# Side-chain replacements in an antibody Fv against a Cds6 C-terminal domain

The site on the Cds6 C-terminal domain-containing protein of Thiosulfativibrio zosterae posed a problem of mixed chemistry. Its helices, strands and loops interspersed acidic and basic side chains with aliphatic and aromatic ones, so a binder had to cover nonpolar surface without burying unpaired charges.

Target sequence: MLSMKSSVSKEVADAMIASQTYRSNNACQKAELTFDFWRYAWMTKKVDLYLAQYAPDFASENMSHAAWKALRAERINAPKGYIWIGAENKTWSNNAKQYQVTFKQNYKSNLYQDTVIKTLVFEDIGGKCLITKELVISS

Starting Fv: VH: EVQLVQSGAEVKKPGESLRISCKGSGYTFTNHNITWVRQMPGKGLEWMGRIFPDDSDTNYSPSFQGHVTISADKSISTAYLQWSSLKASDTAMYYCARFGVDSPYERDYWGQGTLVTVSS VL: DIQMTQSPSSLSASVGDRVTITCRASQSISTDLNWYQQKPGKAPKLLIYAASVLQSGVPSRFSGSGSGTDFTLTISSLQPEDFATYYCQQMDSDGILTFGQGTKVEIK

Modelled complex:
């Protein structure tokens, strides 16, 4: 608010500030930090940190949120030692509210290994950049 | 389309060696484990072991450790199951499989099976 | 190693019957338990993973439940095409997979 002699109502002034704050504060301008924490948490088996990178109601298409959380916790904890996650050929893209990365994911643990193409979709939720979709193509 | 195609049926005598094969197509062979499963006549499924073809990392069932060799040739997208000296108790159907991992995005794929008969 | 014991080892039932098959682990395991169907002369087919999640294309008459040591596969209304042998399967912390011994379902 720069002018106090303006005829702008408090309601209009508040809306203008909120609009500018929204444009200035899209958390997914730093989506790569969420990606880095996601990968670090998985590799080091920090289940709470891993889950914290996802939206609070995240679920895969065939599971409830609770079932998905339980399965991920079990699969992160089950291997002995650390998990190795490589992320190659990251390609970032965005639109007004969604930011996504597609990459070649190499997974290795004492239980098994695989390589897939994964896309993570991120959105600004409550000032945090969180994963809202996780898409996997085995190839 | 993902396919696992196994070598044909075998009739062998005790003491002979054997190598059977599983050729993968329709996917990047080095990106996924290949698993071997035995089914003796009229019996259930038994996991024998698995291999990751890219680095030949291999894990065996304790029941099969030292009795079979699992290997792969990634240049021809083929996994192998091998005996140095067959026994009559090796008579069985042998399947190779690529198990799904991060379901719902993955399916299991199974070969058609290789019947091995070991008799005098 | 973890032993998986299925019950019953075989059963006969009529079309339309509710069929229940159980799988017991010798130690507490996760909910990451799978169910497979195998028809004569065919490779096994995955029905259920994570104890209760149906694989794509599996009819809704199949359901799974359980955690820890006790798991159940239910067919709510048996159909002629459900004649098969059913196996539970899990993987332990060393990467060792174990199948149950199987339950053969015969249609009367």
């Amino acid at each position: 608010m720069l002018s106090m002699k303006s005829s702008v109502s408090k309601e209009v002034a508040d809306a203008m500030i909120a609009s500018q704050t929204y444009r200035s504060n899209n958390a997914c301008q730093k989506a790569e930090l969420t990606f880095d924490f996601w990968r670090y948490a998985w590799m080091t088996k920090k289940v709470d940190l891993y889950l914290a990178q996802y939206a609070p109601d995240f679920a895969s298409e065939n599971m409830s949120h609770a079932a998905w959380k339980a399965l991920r916790a079990e699969r992160i904890n089950a291997p002995k030692g650390y998990i190795w996650i490589g992320a190659e050929n990251k390609t970032w893209s965005n639109n007004a509210k969604q930011y996504q990365v597609t990459f070649k994911q190499n997974y290795k643990s004492n239980l098994y290994q695989d390589t897939v193409i994964k896309t993570l979709v991120f959105e600004d939720i409550g000032g945090k950049c969180l994963i809202t979709k996780e898409l996997v193509i085995s190839s | 389309e993902v396919q696992l195609v196994q070598s044909g049926a075998e009739v062998k005598k005790p003491g002979e060696s054997l190598r059977i094969s599983c050729k993968g197509s329709g996917y990047t062979f080095t990106n996924h484990n290949i698993t071997w499963v035995r089914q003796m006549p009229g019996k259930g499924l038994e996991w024998m072991g698995r291999i990751f073809p890219d680095d030949s990392d291999t894990n065996y069932s304790p029941s099969f450790q030292g009795h079979v060799t699992i290997s792969a040739d990634k240049s021809i997208s083929t996994a192998y199951l091998q005996w140095s000296s067959l026994k009559a108790s090796d008579t069985a159907m042998y399947y190779c499989a690529r198990f799904g991992v991060d379901s719902p995005y993955e399916r299991d794929y199974w070969g058609q099976g290789t019947l091995v008969t070991v008799s005098s | 190693d973890i032993q998986m014991t299925q019950s019953p080892s075989s059963l006969s039932a009529s079309v339309g019957d509710r069929v229940t098959i159980t799988c017991r682990a010798s130690q507490s395991i996760s909910t990451d338990l799978n169910w497979y169907q195998q028809k004569p002369g065919k490779a096994p087919k995955l029905l259920i993973y994570a104890a209760s999640v149906l694989q794509s294309g599996v009819p809704s008459r199949f359901s799974g439940s359980g955690s820890g040591t006790d798991f159940t596969l239910t067919i709510s209304s048996l159909q002629p095409e459900d004649f098969a042998t059913y196996y539970c399967q899990q993987m332990d912390s060393d990467g060792i997979l174990t199948f149950g011994q199987g339950t053969k379902v015969e249609i009367k």

Binder residues are labelled heavy or light and numbered sequentially along each chain. All structures and binding effects described here, however plausible, were computed rather than measured.

## 1. Heavy V101P and light T31L

In this binder, heavy V101P with light T31L was predicted to reduce binding sharply. Heavy Val101 had rested against target Tyr112, and light Thr31 had hydrogen-bonded to target Glu74. The variant could not be placed reliably, so the two effects remained unresolved, and the starting design stayed the current lead.

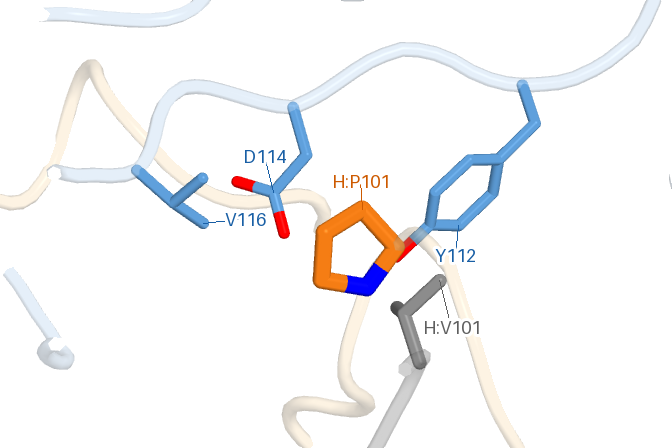
Heavy V101P near target Tyr112, Asp114 and Val116, with the old side chain gray, the new one orange and target residues blue. Only one of the repeated predictions is pictured each time, with dashes for its possible hydrogen bonds; the text goes by what most predictions agree on, which may be fewer bonds.

## 2. Heavy P53T

Introducing heavy P53T increased the predicted affinity. Heavy Pro53, in CDR-H2, had made no stable contact, whereas threonine formed a backbone hydrogen bond with target Gln113. Heavy Thr30 also bonded to Gln113 and heavy His32 met target Asp114 and Thr115, while heavy Thr28 and Asn31 lost hydrogen bonds. Removing proline may have let both loops resettle along the strand. This variant became the current lead.

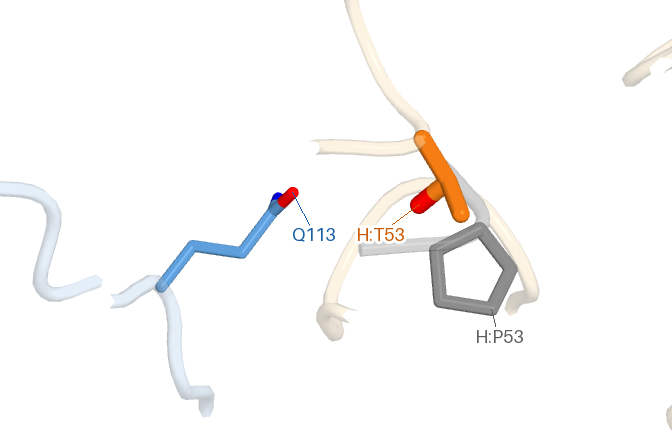
Heavy P53T beside target Gln113.

## 3. Heavy F52E

With heavy F52E in place, the binder was expected to bind far worse. The phenyl ring had lain against target Lys108, Tyr112 and Gln113, and no dependable complex emerged without it. Glutamate probably sacrificed that packing and was costly to desolvate. It was discarded.

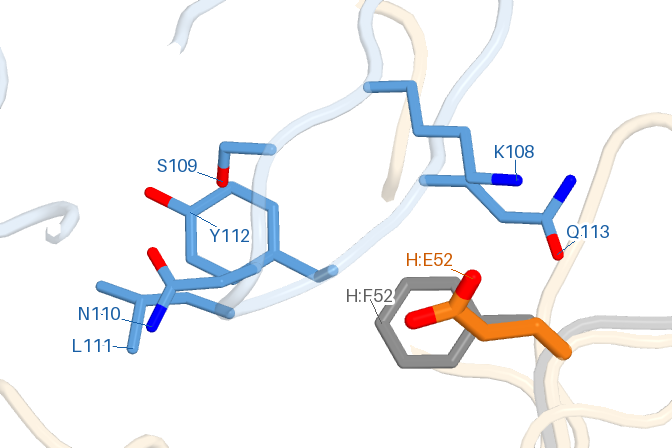
Heavy F52E, overlaid on the earlier pose, with target Lys108 through Gln113.

## 4. Light G95N

Our model estimated that light G95N diminished binding. Glycine had only grazed target Leu111, whereas asparagine packed against it, and heavy Asp102 gained contacts with target Trp42 and Arg72. These gains did not explain the decline, and glycine was retained.

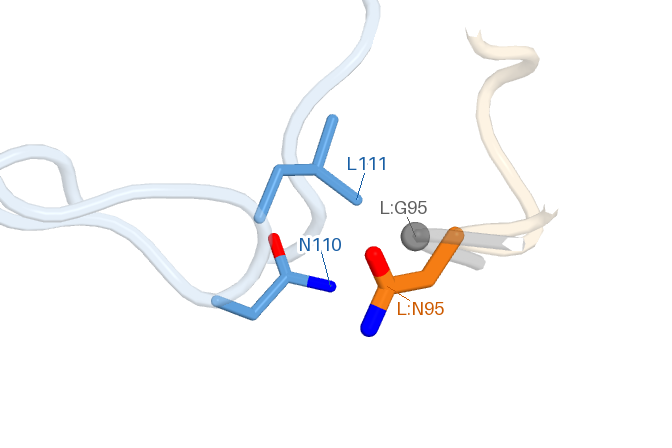
Light G95N beside target Asn110 and Leu111.

## 5. Heavy D102W and S103A

Heavy D102W with S103A did not appreciably alter computed binding. Tryptophan exchanged a salt bridge to target Lys118 for packing against Trp42 and Arg72, perhaps an even trade. Alanine, like serine, made only glancing contact, and light Asp32 approached the like-charged target Glu74. Neither replacement was kept.

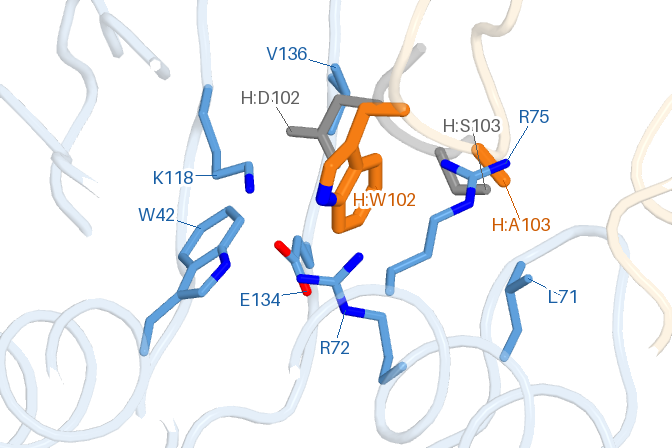
Heavy D102W and S103A among target Trp42, Arg72, Arg75 and Lys118.

## 6. Heavy F52T and D102E

Introducing heavy F52T and D102E greatly decreased the predicted affinity. The original residues had supplied aromatic packing around target Tyr112 and the salt bridge to Lys118; the variant had no credible binding mode and was dropped. Given round 3, loss of the ring seemed the likelier cause.

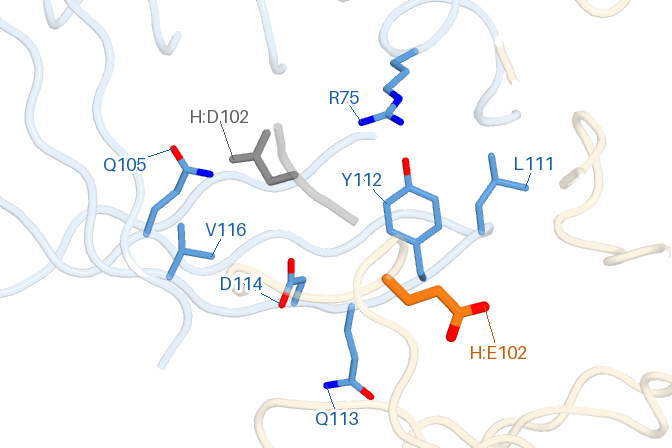
Heavy D102E, overlaid on the earlier pose, with target Arg75, Asp114 and Val116.

## 7. Heavy V101L and light S30A

With heavy V101L and light S30A, the binder was expected to bind worse. Leucine reached target Tyr107 and still touched Tyr112, but lost valine's packing on Asp114 and its backbone hydrogen bonds to Arg75 and Asp114. Light Ala30 largely gave up contact with target Glu74. Either change could have been responsible, and both were set aside.

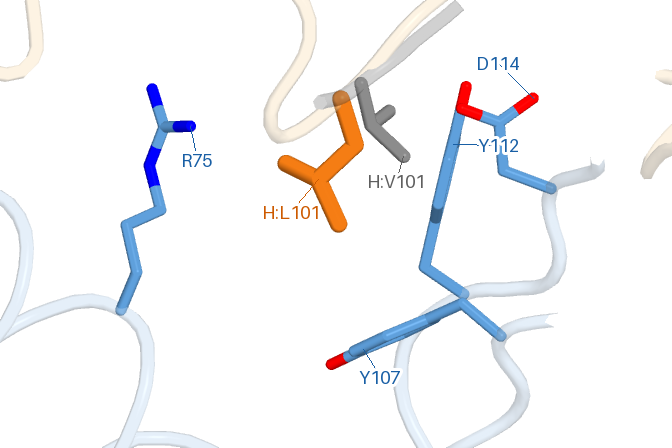
Heavy V101L among target Arg75, Tyr107, Tyr112 and Asp114.

## 8. Heavy D54L

Our model estimated that heavy D54L weakened binding. A salt bridge to target Lys108 gave way to a backbone hydrogen bond with Gln113, and other heavy-chain contacts were both gained and lost. The charge pair was apparently worth more than these gains, and aspartate stayed.

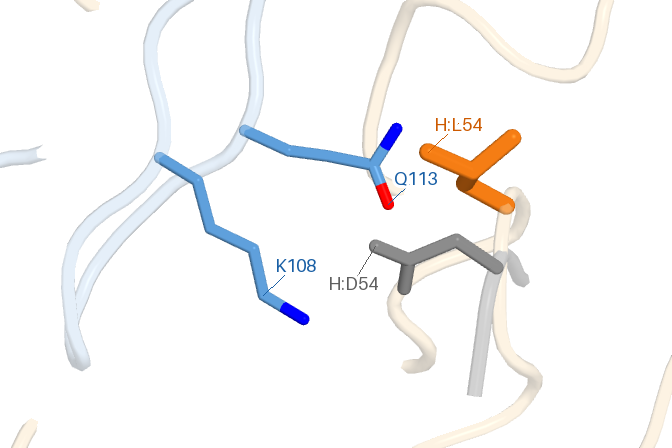
Heavy D54L with target Lys108 and Gln113.

## 9. Heavy V101A and light D32E

In this binder, heavy V101A with light D32E left modelled binding about the same. Alanine preserved packing on target Tyr112 and Asp114 without the backbone hydrogen bonds. Glutamate kept the salt bridge to target Arg75 but shifted its packing from Leu71 to Arg75 and the like-charged Glu74. Gains and losses may have cancelled, and the current lead stood.

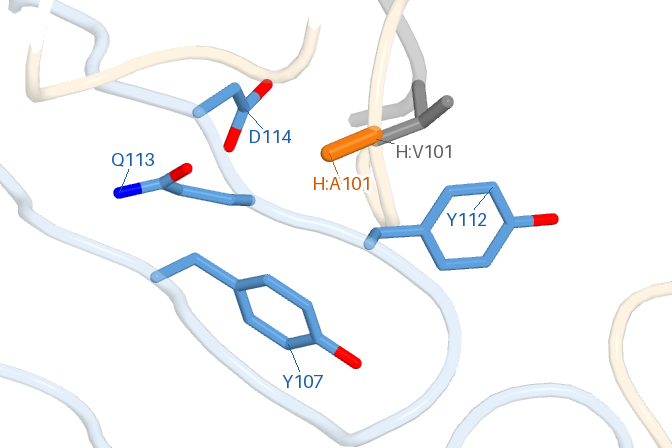
Heavy V101A near target Tyr107, Tyr112 and Asp114.

## 10. Heavy R50Y

Introducing heavy R50Y left the predicted affinity essentially unchanged. Arginine had only brushed target Leu111 in the current lead, whereas tyrosine hydrogen-bonded to its backbone. The bond brought no evident advantage, and the replacement was not adopted.

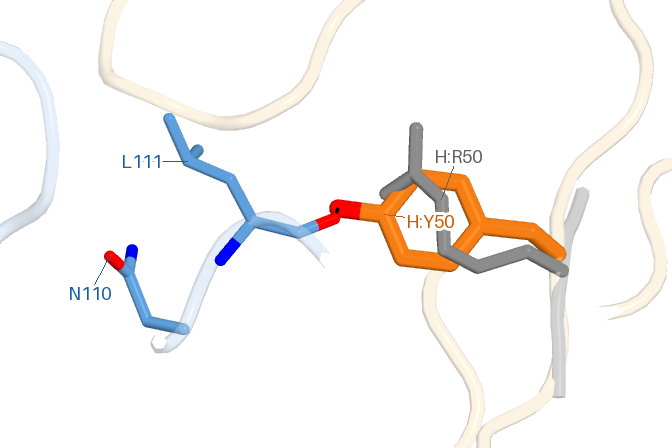
Heavy R50Y beside target Asn110 and Leu111.

## 11. Heavy R107F and light S30V

Once heavy R107F and light S30V were made, the binder was expected to bind far worse. Arginine had contacted target Ser138, and serine target Glu74. Hydrophobic groups may have suited these polar partners poorly, but the variant's placement was too uncertain to tell. Neither was carried forward.

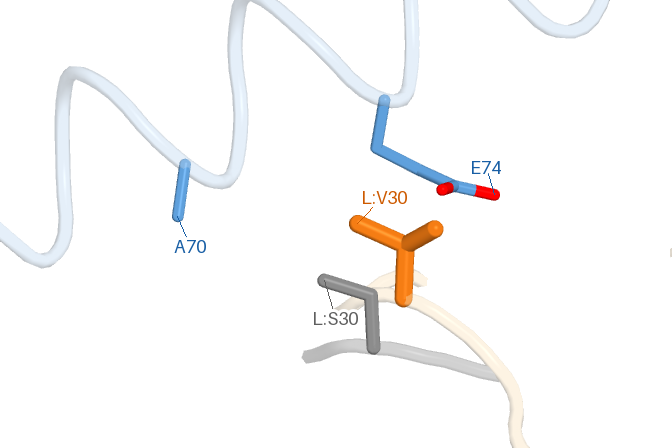
Light S30V, overlaid on the earlier pose, with target Ala70 and Glu74.

## 12. Heavy N33T and D55W

Our model estimated that heavy N33T with D55W diminished binding severely. Heavy Asn33 had hydrogen-bonded to the backbone and side chain of target Gln113, and heavy Asp55 had paired with target Lys108. Disrupting either might explain why no reliable complex was obtained. The current lead was unchanged.

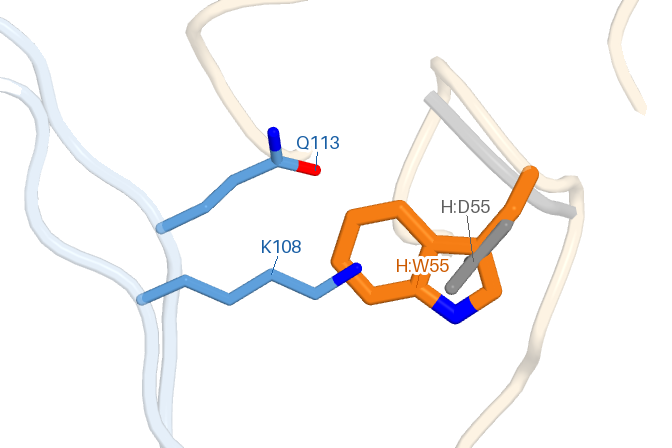
Heavy D55W, overlaid on the earlier pose, with target Lys108 and Gln113.

## 13. Heavy S103G and light D32E

In this binder, heavy S103G with light D32E was predicted to boost binding. Glutamate again held the salt bridge to target Arg75 and lay against Glu74 and Arg75, while glycine, like serine, scarcely reached the target. Glycine may have relaxed CDR-H3, but neither replacement was tested alone. The pair entered the current lead.

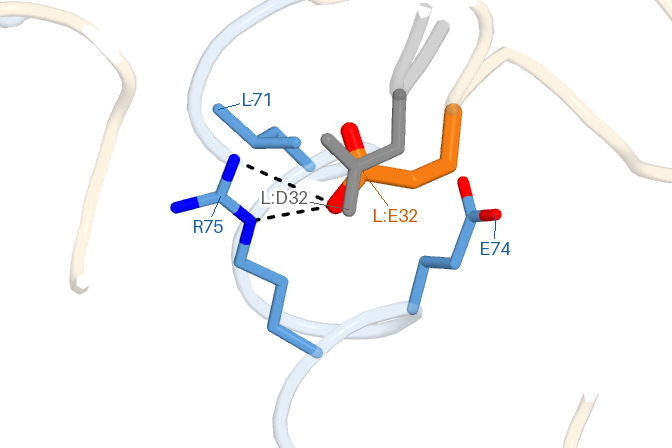
Light D32E with target Leu71, Glu74 and Arg75.

## 14. Heavy D102E and light S30G

Introducing heavy D102E and light S30G increased the predicted affinity, and both were kept. Heavy Asp102 had formed salt bridges with target Arg72 and Lys118 but sat near Glu134; glutamate instead packed against target Val116. Light Gly30 lost serine's hydrogen bond to target Glu74. Relief of charge repulsion may have helped, although the contacts gave no clear explanation. Tolerance of heavy D102E here further implicated heavy F52T in round 6.

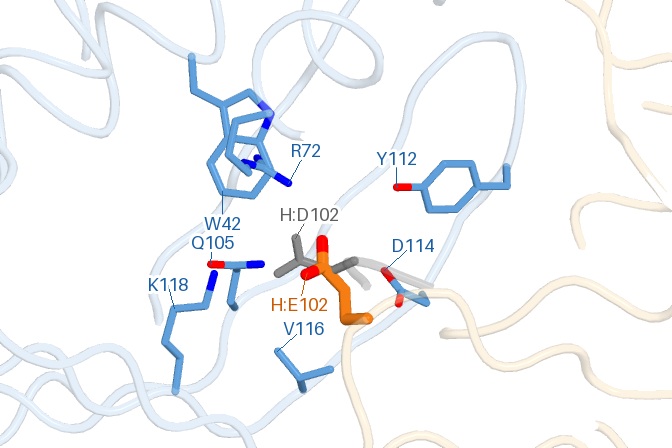
Heavy D102E among target Arg72, Val116 and Lys118.

## The resulting design and the target's preferences

The best design combined heavy P53T, D102E and S103G with light S30G and D32E. It was predicted to bind far better than the starting Fv, with moderate confidence in the modelled interface.

Final Fv: VH: EVQLVQSGAEVKKPGESLRISCKGSGYTFTNHNITWVRQMPGKGLEWMGRIFTDDSDTNYSPSFQGHVTISADKSISTAYLQWSSLKASDTAMYYCARFGVEGPYERDYWGQGTLVTVSS VL: DIQMTQSPSSLSASVGDRVTITCRASQSIGTELNWYQQKPGKAPKLLIYAASVLQSGVPSRFSGSGSGTDFTLTISSLQPEDFATYYCQQMDSDGILTFGQGTKVEIK

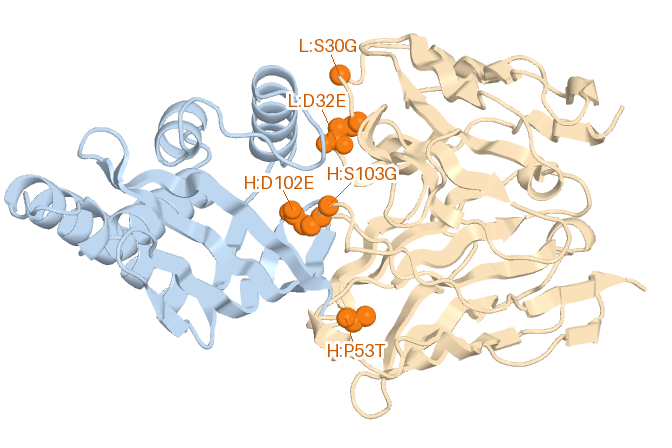
The final complex, with the target pale blue, the binder pale orange and side chains that differ from the start as orange spheres.

Along the target segment from Lys108 to Thr115, the predictions favored an aromatic ring at heavy position 52, threonine over proline at 53, and carboxylates at 54 and probably 55 facing Lys108. Heavy Asn33 supplied an amide for target Gln113, although its contribution was never isolated. On the target helix, the favored arrangement placed light Thr31 against Glu74 and an acidic side chain at light position 32 against Arg75.

Paired replacements suggested a compact nonpolar residue at heavy position 101, glutamate at the fairly tolerant heavy position 102, and glycine at heavy 103 and light 30. The predictions disfavored removing the heavy Phe52 ring, exchanging heavy Asp54 for leucine, or enlarging light Gly95 to asparagine. Less certainly, they also disfavored proline or leucine at heavy 101 and hydrophobic side chains beside target Glu74.